Interviewer: The target is U6 snRNA-associated Sm-like protein LSm6: MSEAESLDRIDPSKFLGGIIGSSVKVKLHNGVEYQGDLQTIDGYMNVALENGKEVIDNKVTKHYGDVFLRGNNVLYISEN

The starting antibody Fv, numbered sequentially along each chain, is: VH: EVTLKESGPALVKPTQTLTLTCTFSGFSLSDRGNSVGWIRQPPGKALEWLANIYYRGFKAYNPSLKNRLTISKDTSKNQVVLTMTNMDPVDTATYYCARKYLYPFDVWGQGTMVTVSS VL: DIQMTQSPSSLSASVGDRVTITCLASEDVILLLAWYQQKPGKAPKLLIYAADSLYSGVPSRFSGSGSGTDYTLTISSLQPEDFATYYCQQNASFSRTFGGGTKVEIK

Folding the sequences together gives this model.
């Protein structure tokens, strides 16, 4: 890979590794949101969170601690 | 320098539980992004992934073996332990532990041969 | 599980030859694909990660390419020390899977 091409292309392994340990929001297709600290994620958006909280209408509705979310239910993930 | 070493019995009988310990140095499993996994290889056959444990305790298991596998860590001793129940002669293999840091398995132990026979 | 099919299962080549090994995934592994080298009686060694990135200390004659479901390991000029079995592995899923291996024999 040329140096110019590497500067313009998002490396998927570095992107996934770059958000490990961050505080994230995970929005599900059903409208429910989970917030927590990202422990790990795979390429299909299967997500392991710590200090996980369920959030509905911008209010925390449940505290779960450890949360696993299946990627097929995930609409998007964003850093806080 | 990152190193890992497997320890455990060389011989187990069918139906017994195998316990393997991975002792490592050069990294801490409490540090972000680190994971330790177990991979086995029957003589003359392909590599088979068994399990990983991640720095904050998330665990992933090979689905075909998950009912038989347990992985745990002792971060203060730099150890990861794999337990595999109900051993059978088909489980005869070399067992490796390996470090995964964000990437695939970048550093491997030398492996330990486990023979399952009556 | 994502199935990984390597071809060929074995090959013979002469020193200096260009060798190509392929790995086919049963679904898109989004460049999250690694190559390992294993010599008899030894643990595997990482060669390539993220489809085309050379791991530290690996000779530049090794290269990786591909995308989607189709990936290739190339040895540009085979050396005697390259006698080994090569494995691909997808790390796109938490349930990692290896290919069946390709045995490379010199001569």

Designer: All structures and binding outcomes here are computed predictions, and none comes from an assay.

Interviewer: What does VH Y103G do?

Designer: Predicted affinity is lower, so the starting sequence remains the working design. This CDR-H3 tyrosine only grazes target S13 and K14, and glycine makes no consistent contact. The ring may also help shape the loop, which glycine would leave more flexible.

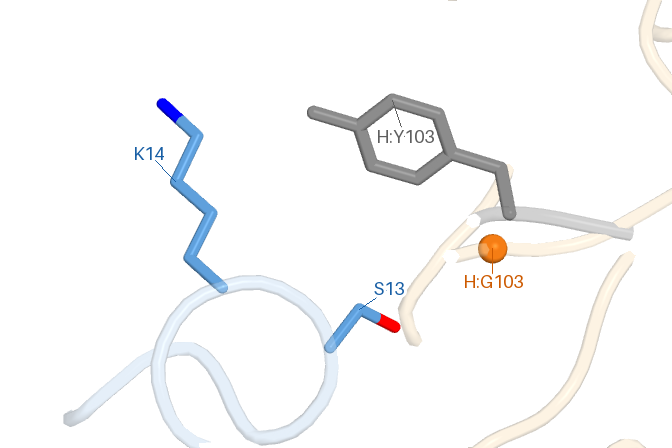
VH Y103G beside target S13 and K14, with the old side chain gray, the new residue orange and target residues blue. Only one of the repeated predictions is pictured each time, with dashes for its possible hydrogen bonds; the text goes by what most predictions agree on, which may be fewer bonds.

Interviewer: And VL L32V, in CDR-L1?

Designer: The calculation strongly disfavors it. Leucine rests against P12 and S13 on the target's helix, whereas the valine variant cannot be placed reliably. Valine is shorter and branches nearer the backbone, so it probably falls short of that surface. Leucine stays.

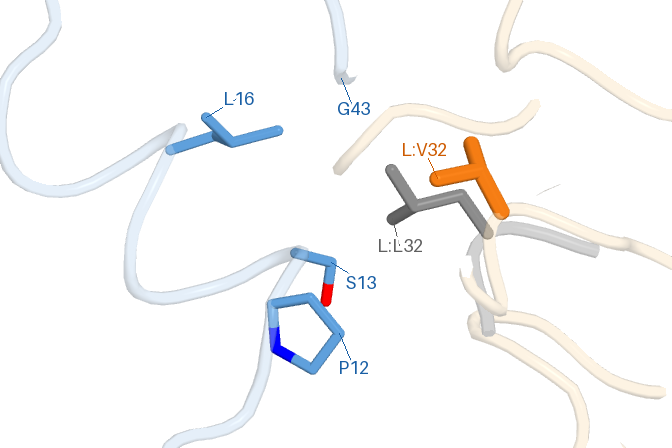
VL L32V, overlaid on the earlier pose, with target P12, S13, L16 and G43.

Interviewer: What about VL I30G in the same loop?

Designer: Predicted affinity is much lower, and isoleucine is kept. It covers target G43, and without it the binding arrangement becomes uncertain. A target glycine leaves backbone accessible to a nonpolar side chain, and losing that cover plausibly explains the cost.

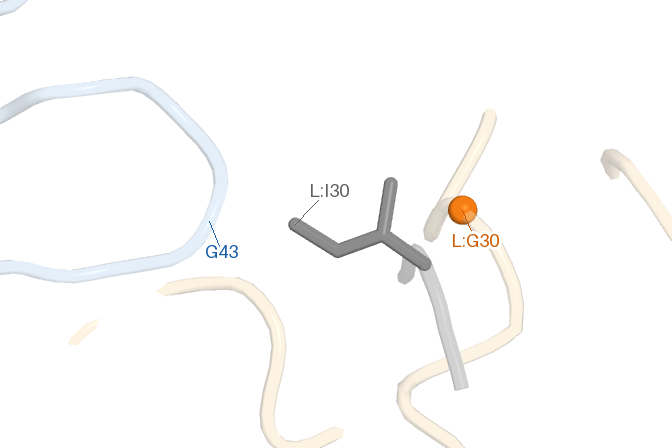
VL I30G beside target G43.

Interviewer: How does VH Y55W fare?

Designer: The predicted effect is positive, and it enters the working design. In CDR-H2, tyrosine lies against target I20 and Q39 and hydrogen-bonds to the Q39 backbone. Tryptophan preserves all of that and also reaches target G21. Its broader ring seems to cover more surface while still offering a hydrogen-bond donor.

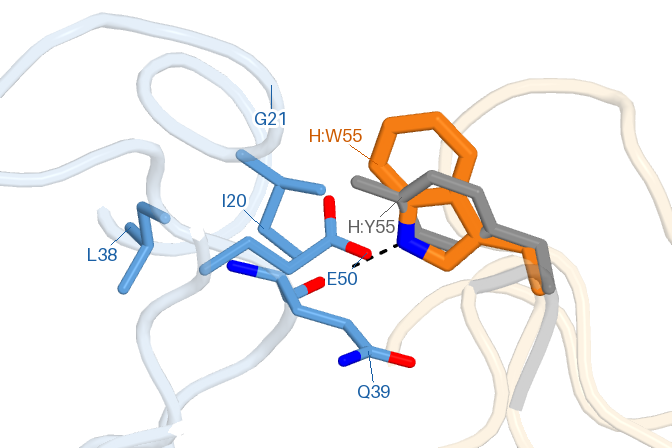
VH Y55W with target I20, G21, L38, Q39 and E50.

Interviewer: Staying in CDR-H2, what happens with VH F58L?

Designer: Predicted affinity falls sharply, so phenylalanine remains. Its ring sits against Q39, T40, A48 and F68 on the target's strands, while its backbone hydrogen-bonds to Q39. Leucine yields no dependable complex. I infer that hydrophobicity alone is insufficient and this patch suits a wide, flat ring.

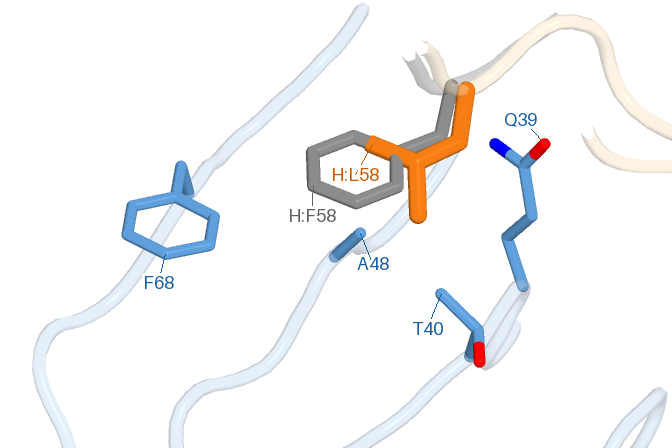
VH F58L, overlaid on the earlier pose, with target Q39, T40, A48 and F68.

Interviewer: And VL V29Y?

Designer: It is heavily disfavored by the calculation and is dropped. This CDR-L1 valine only brushes target Y44, yet with tyrosine the antibody's placement is unclear. That light contact explains little; perhaps the bulky ring distorts the loop and displaces its neighbors.

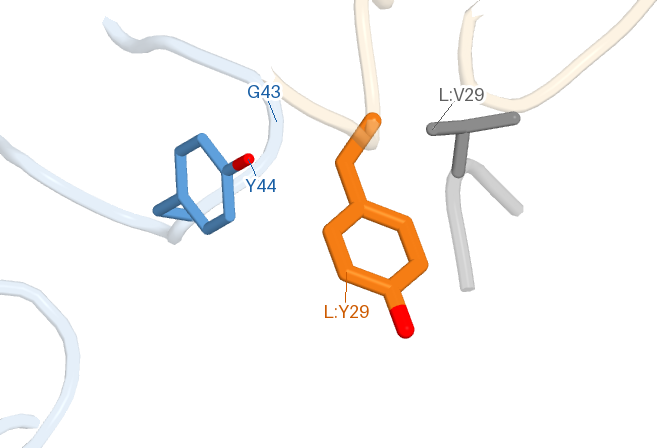
VL V29Y near target G43 and Y44.

Interviewer: What does VH R32K do in CDR-H1?

Designer: Predicted affinity is essentially unchanged, and the working design keeps arginine. Arginine hydrogen-bonds to the backbone of target G17 and I20 and leans on I20. Lysine loses those bonds but lies along both I20 and G21. Another long, positive side chain apparently serves about as well.

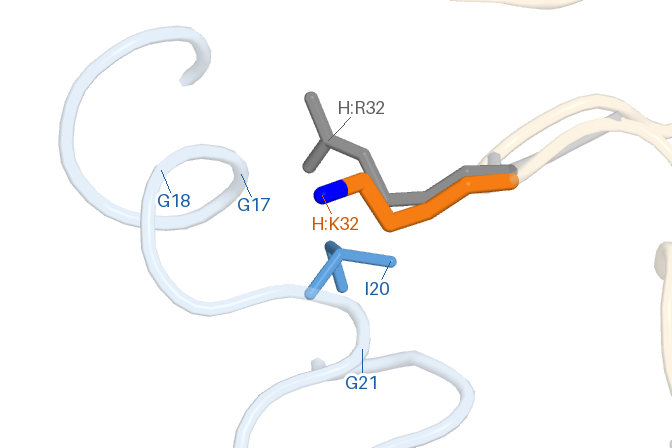
VH R32K with target G17, G18, I20 and G21.

Interviewer: How about VL S93G in CDR-L3?

Designer: The predicted effect is strongly negative, so serine stays. It nestles against target Y44, and the glycine variant has no trustworthy placement. Besides removing that contact, glycine may loosen the backbone between VL A92 and F94, which hydrogen-bond to target G43 and D42, respectively.

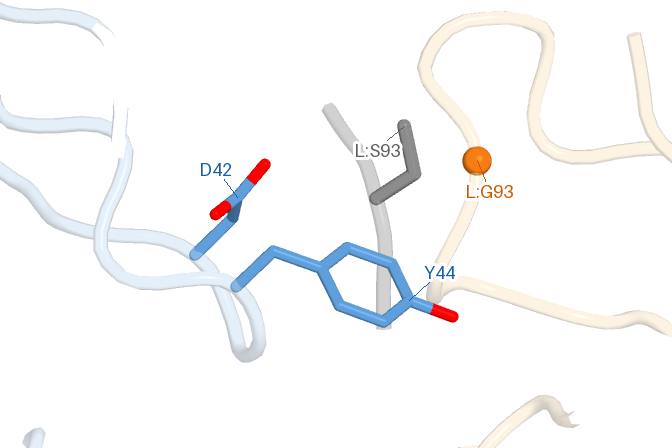
VL S93G, overlaid on the earlier pose, with target D42 and Y44.

Interviewer: What comes of VH R56T?

Designer: Much lower predicted affinity, and it is set aside. This CDR-H2 arginine forms a salt bridge with target E50, lies along Q39 and E50, and bonds to Q39 through its backbone. With threonine the modelled complex is unreliable, plausibly because a short, neutral side chain supplies neither the reach nor the charge.

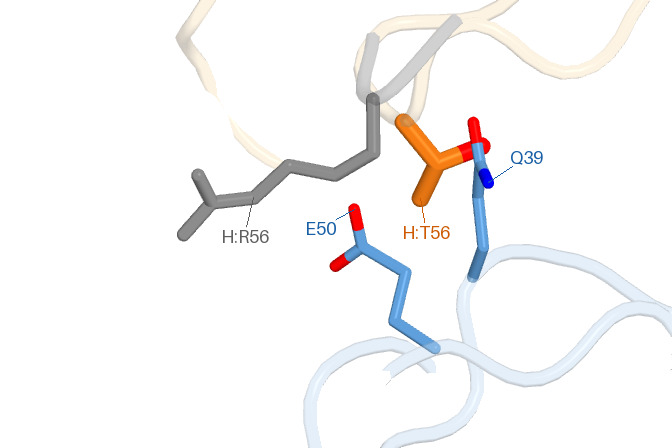
VH R56T, overlaid on the earlier pose, with target Q39 and E50.

Interviewer: Back in CDR-L1, what about VL L32F?

Designer: The calculation favors it, and it joins VH Y55W in the working design. Phenylalanine keeps leucine's contacts with target P12 and S13 and extends to L16 and G43. Taken with the valine variant, this suggests a space between the target's helix and loop that a larger nonpolar side chain fills better.

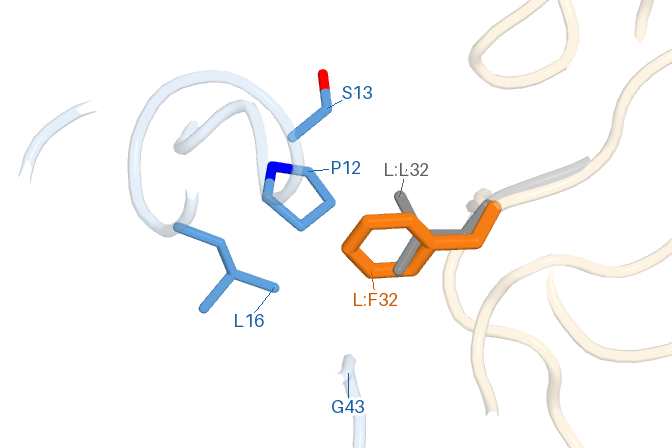
VL L32F with target P12, S13, L16 and G43.

Interviewer: And VL S93I?

Designer: Predicted affinity is far lower, so serine is retained. Both side chains lie against target Y44, so the contacts do not explain the loss. Since glycine also fares poorly, the position may need a small or polar side chain, with isoleucine too bulky or too greasy.

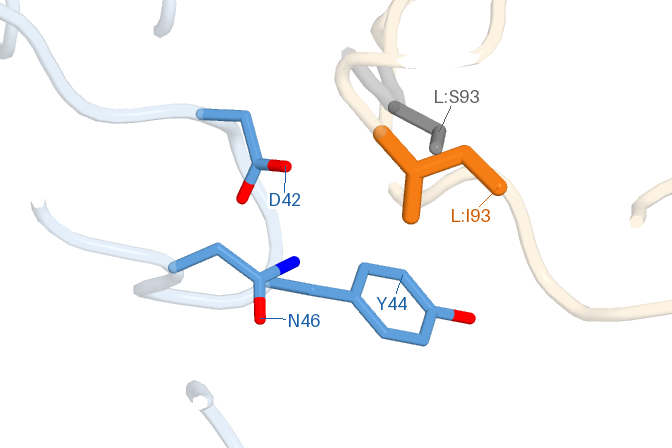
VL S93I with target D42, Y44 and N46.

Interviewer: What is the outcome for VH R56Y?

Designer: A large negative predicted effect, leaving arginine in place. Its contacts with target Q39 and E50 give way to a complex too uncertain to interpret. Tyrosine is longer than threonine but also neutral, which points to the missing salt bridge as a shared cause.

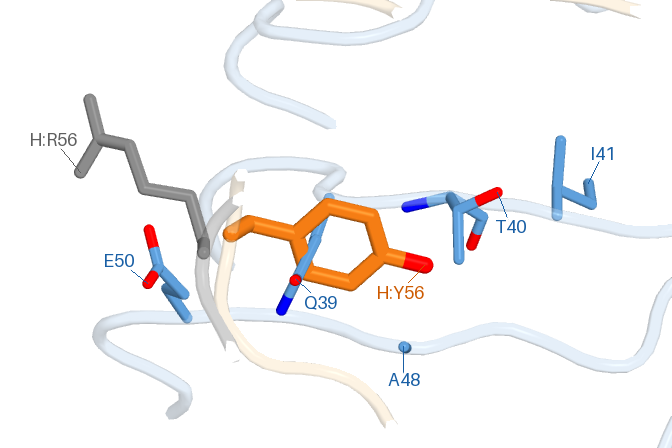
VH R56Y, overlaid on the earlier pose, with target Q39, T40, I41, A48 and E50.

Interviewer: How does VH K100A fare in CDR-H3?

Designer: Predicted affinity is higher, and the substitution is carried forward. Neither lysine nor alanine touches the target consistently, but nearby residues gain contacts. VH L102 now meets target G17, while VH Y103 settles against target S13 and hydrogen-bonds to the I41 backbone. Removing a long, charged side chain may let the loop seat more closely.

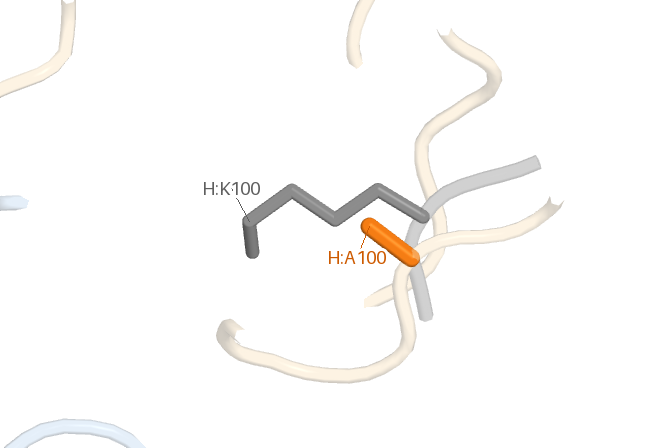
VH K100A, with no target residue close enough to draw.

Interviewer: With that alanine present, what does VH R32K do?

Designer: The predicted effect is again neutral, and arginine stays. Lysine gives up the hydrogen bonds to the target backbone at G17 and I20 and only skims I20 and G21. Elsewhere, the VL G66 backbone gains a hydrogen bond to target R9. That may compensate, though both lysine variants suggest arginine's bonds are dispensable.

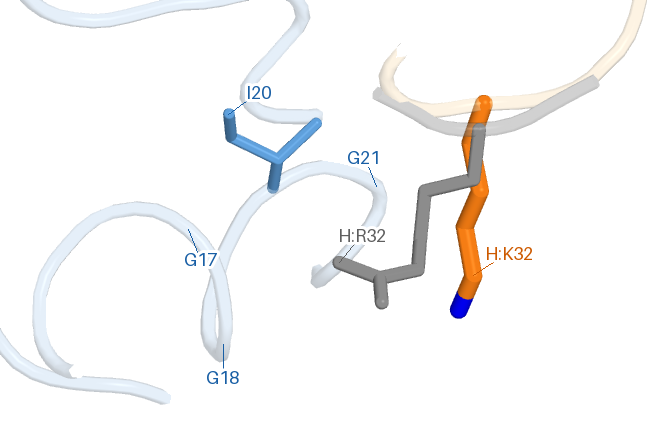
VH R32K beside target G17, G18, I20 and G21.

Interviewer: And VH R56Y in this same background?

Designer: The calculation again disfavors it strongly, so it is not adopted. Here tyrosine keeps the backbone hydrogen bond to target Q39 and still lies against Q39 and E50, but the salt bridge is gone. That strengthens the inference that charge matters at this position.

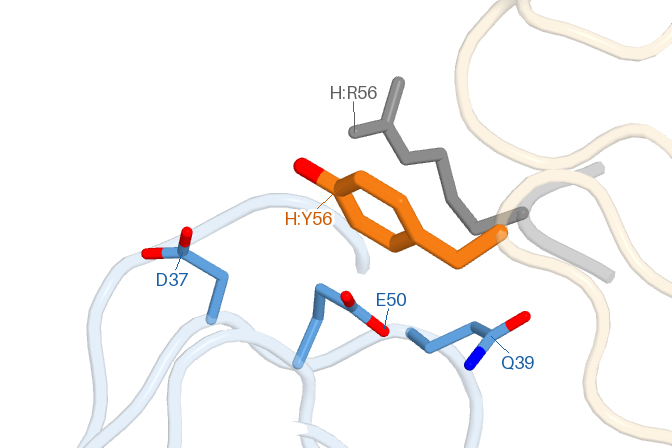
VH R56Y with target D37, Q39 and E50.

Interviewer: Which variant ranks highest overall?

Designer: The one combining VH Y55W, VH K100A and VL L32F, with predicted affinity far higher than the start: VH: EVTLKESGPALVKPTQTLTLTCTFSGFSLSDRGNSVGWIRQPPGKALEWLANIYWRGFKAYNPSLKNRLTISKDTSKNQVVLTMTNMDPVDTATYYCARAYLYPFDVWGQGTMVTVSS VL: DIQMTQSPSSLSASVGDRVTITCLASEDVILFLAWYQQKPGKAPKLLIYAADSLYSGVPSRFSGSGSGTDYTLTISSLQPEDFATYYCQQNASFSRTFGGGTKVEIK

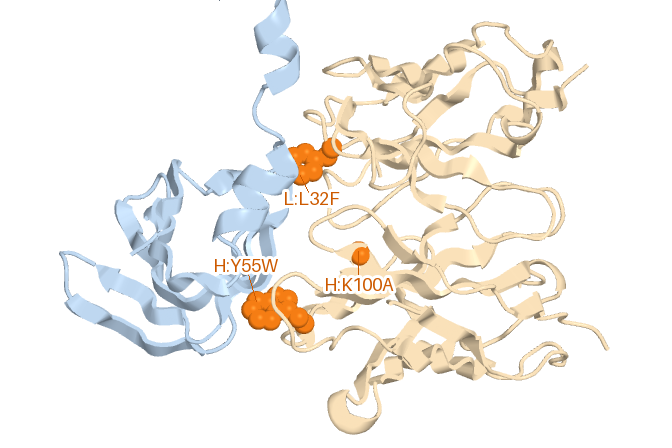
The whole final complex, with the target pale blue, the binder pale orange and side chains that differ from the start as orange spheres.

Interviewer: What does this target want from a binder?

Designer: Along the target's strands, the predictions favor a CDR-H2 with tryptophan at VH 55 over I20, G21 and Q39, positively charged arginine at VH 56 facing E50, and phenylalanine at VH 58 against T40, A48 and F68. At the target's helix and the loop bearing G43 and Y44, they favor a large aromatic at VL 32, nonpolar bulk at VL 30 and a small serine at VL 93. VL F94 also makes broad contact, though no variant tests it.

In CDR-H3, the predictions prefer alanine to lysine at VH 100 and tyrosine to glycine at VH 103, while VH 32 in CDR-H1 accepts arginine or lysine. They argue against removing the charge at VH 56, shrinking the nonpolar contact residues, putting glycine at VL 30 or 93, and adding bulk at VL 29 or 93.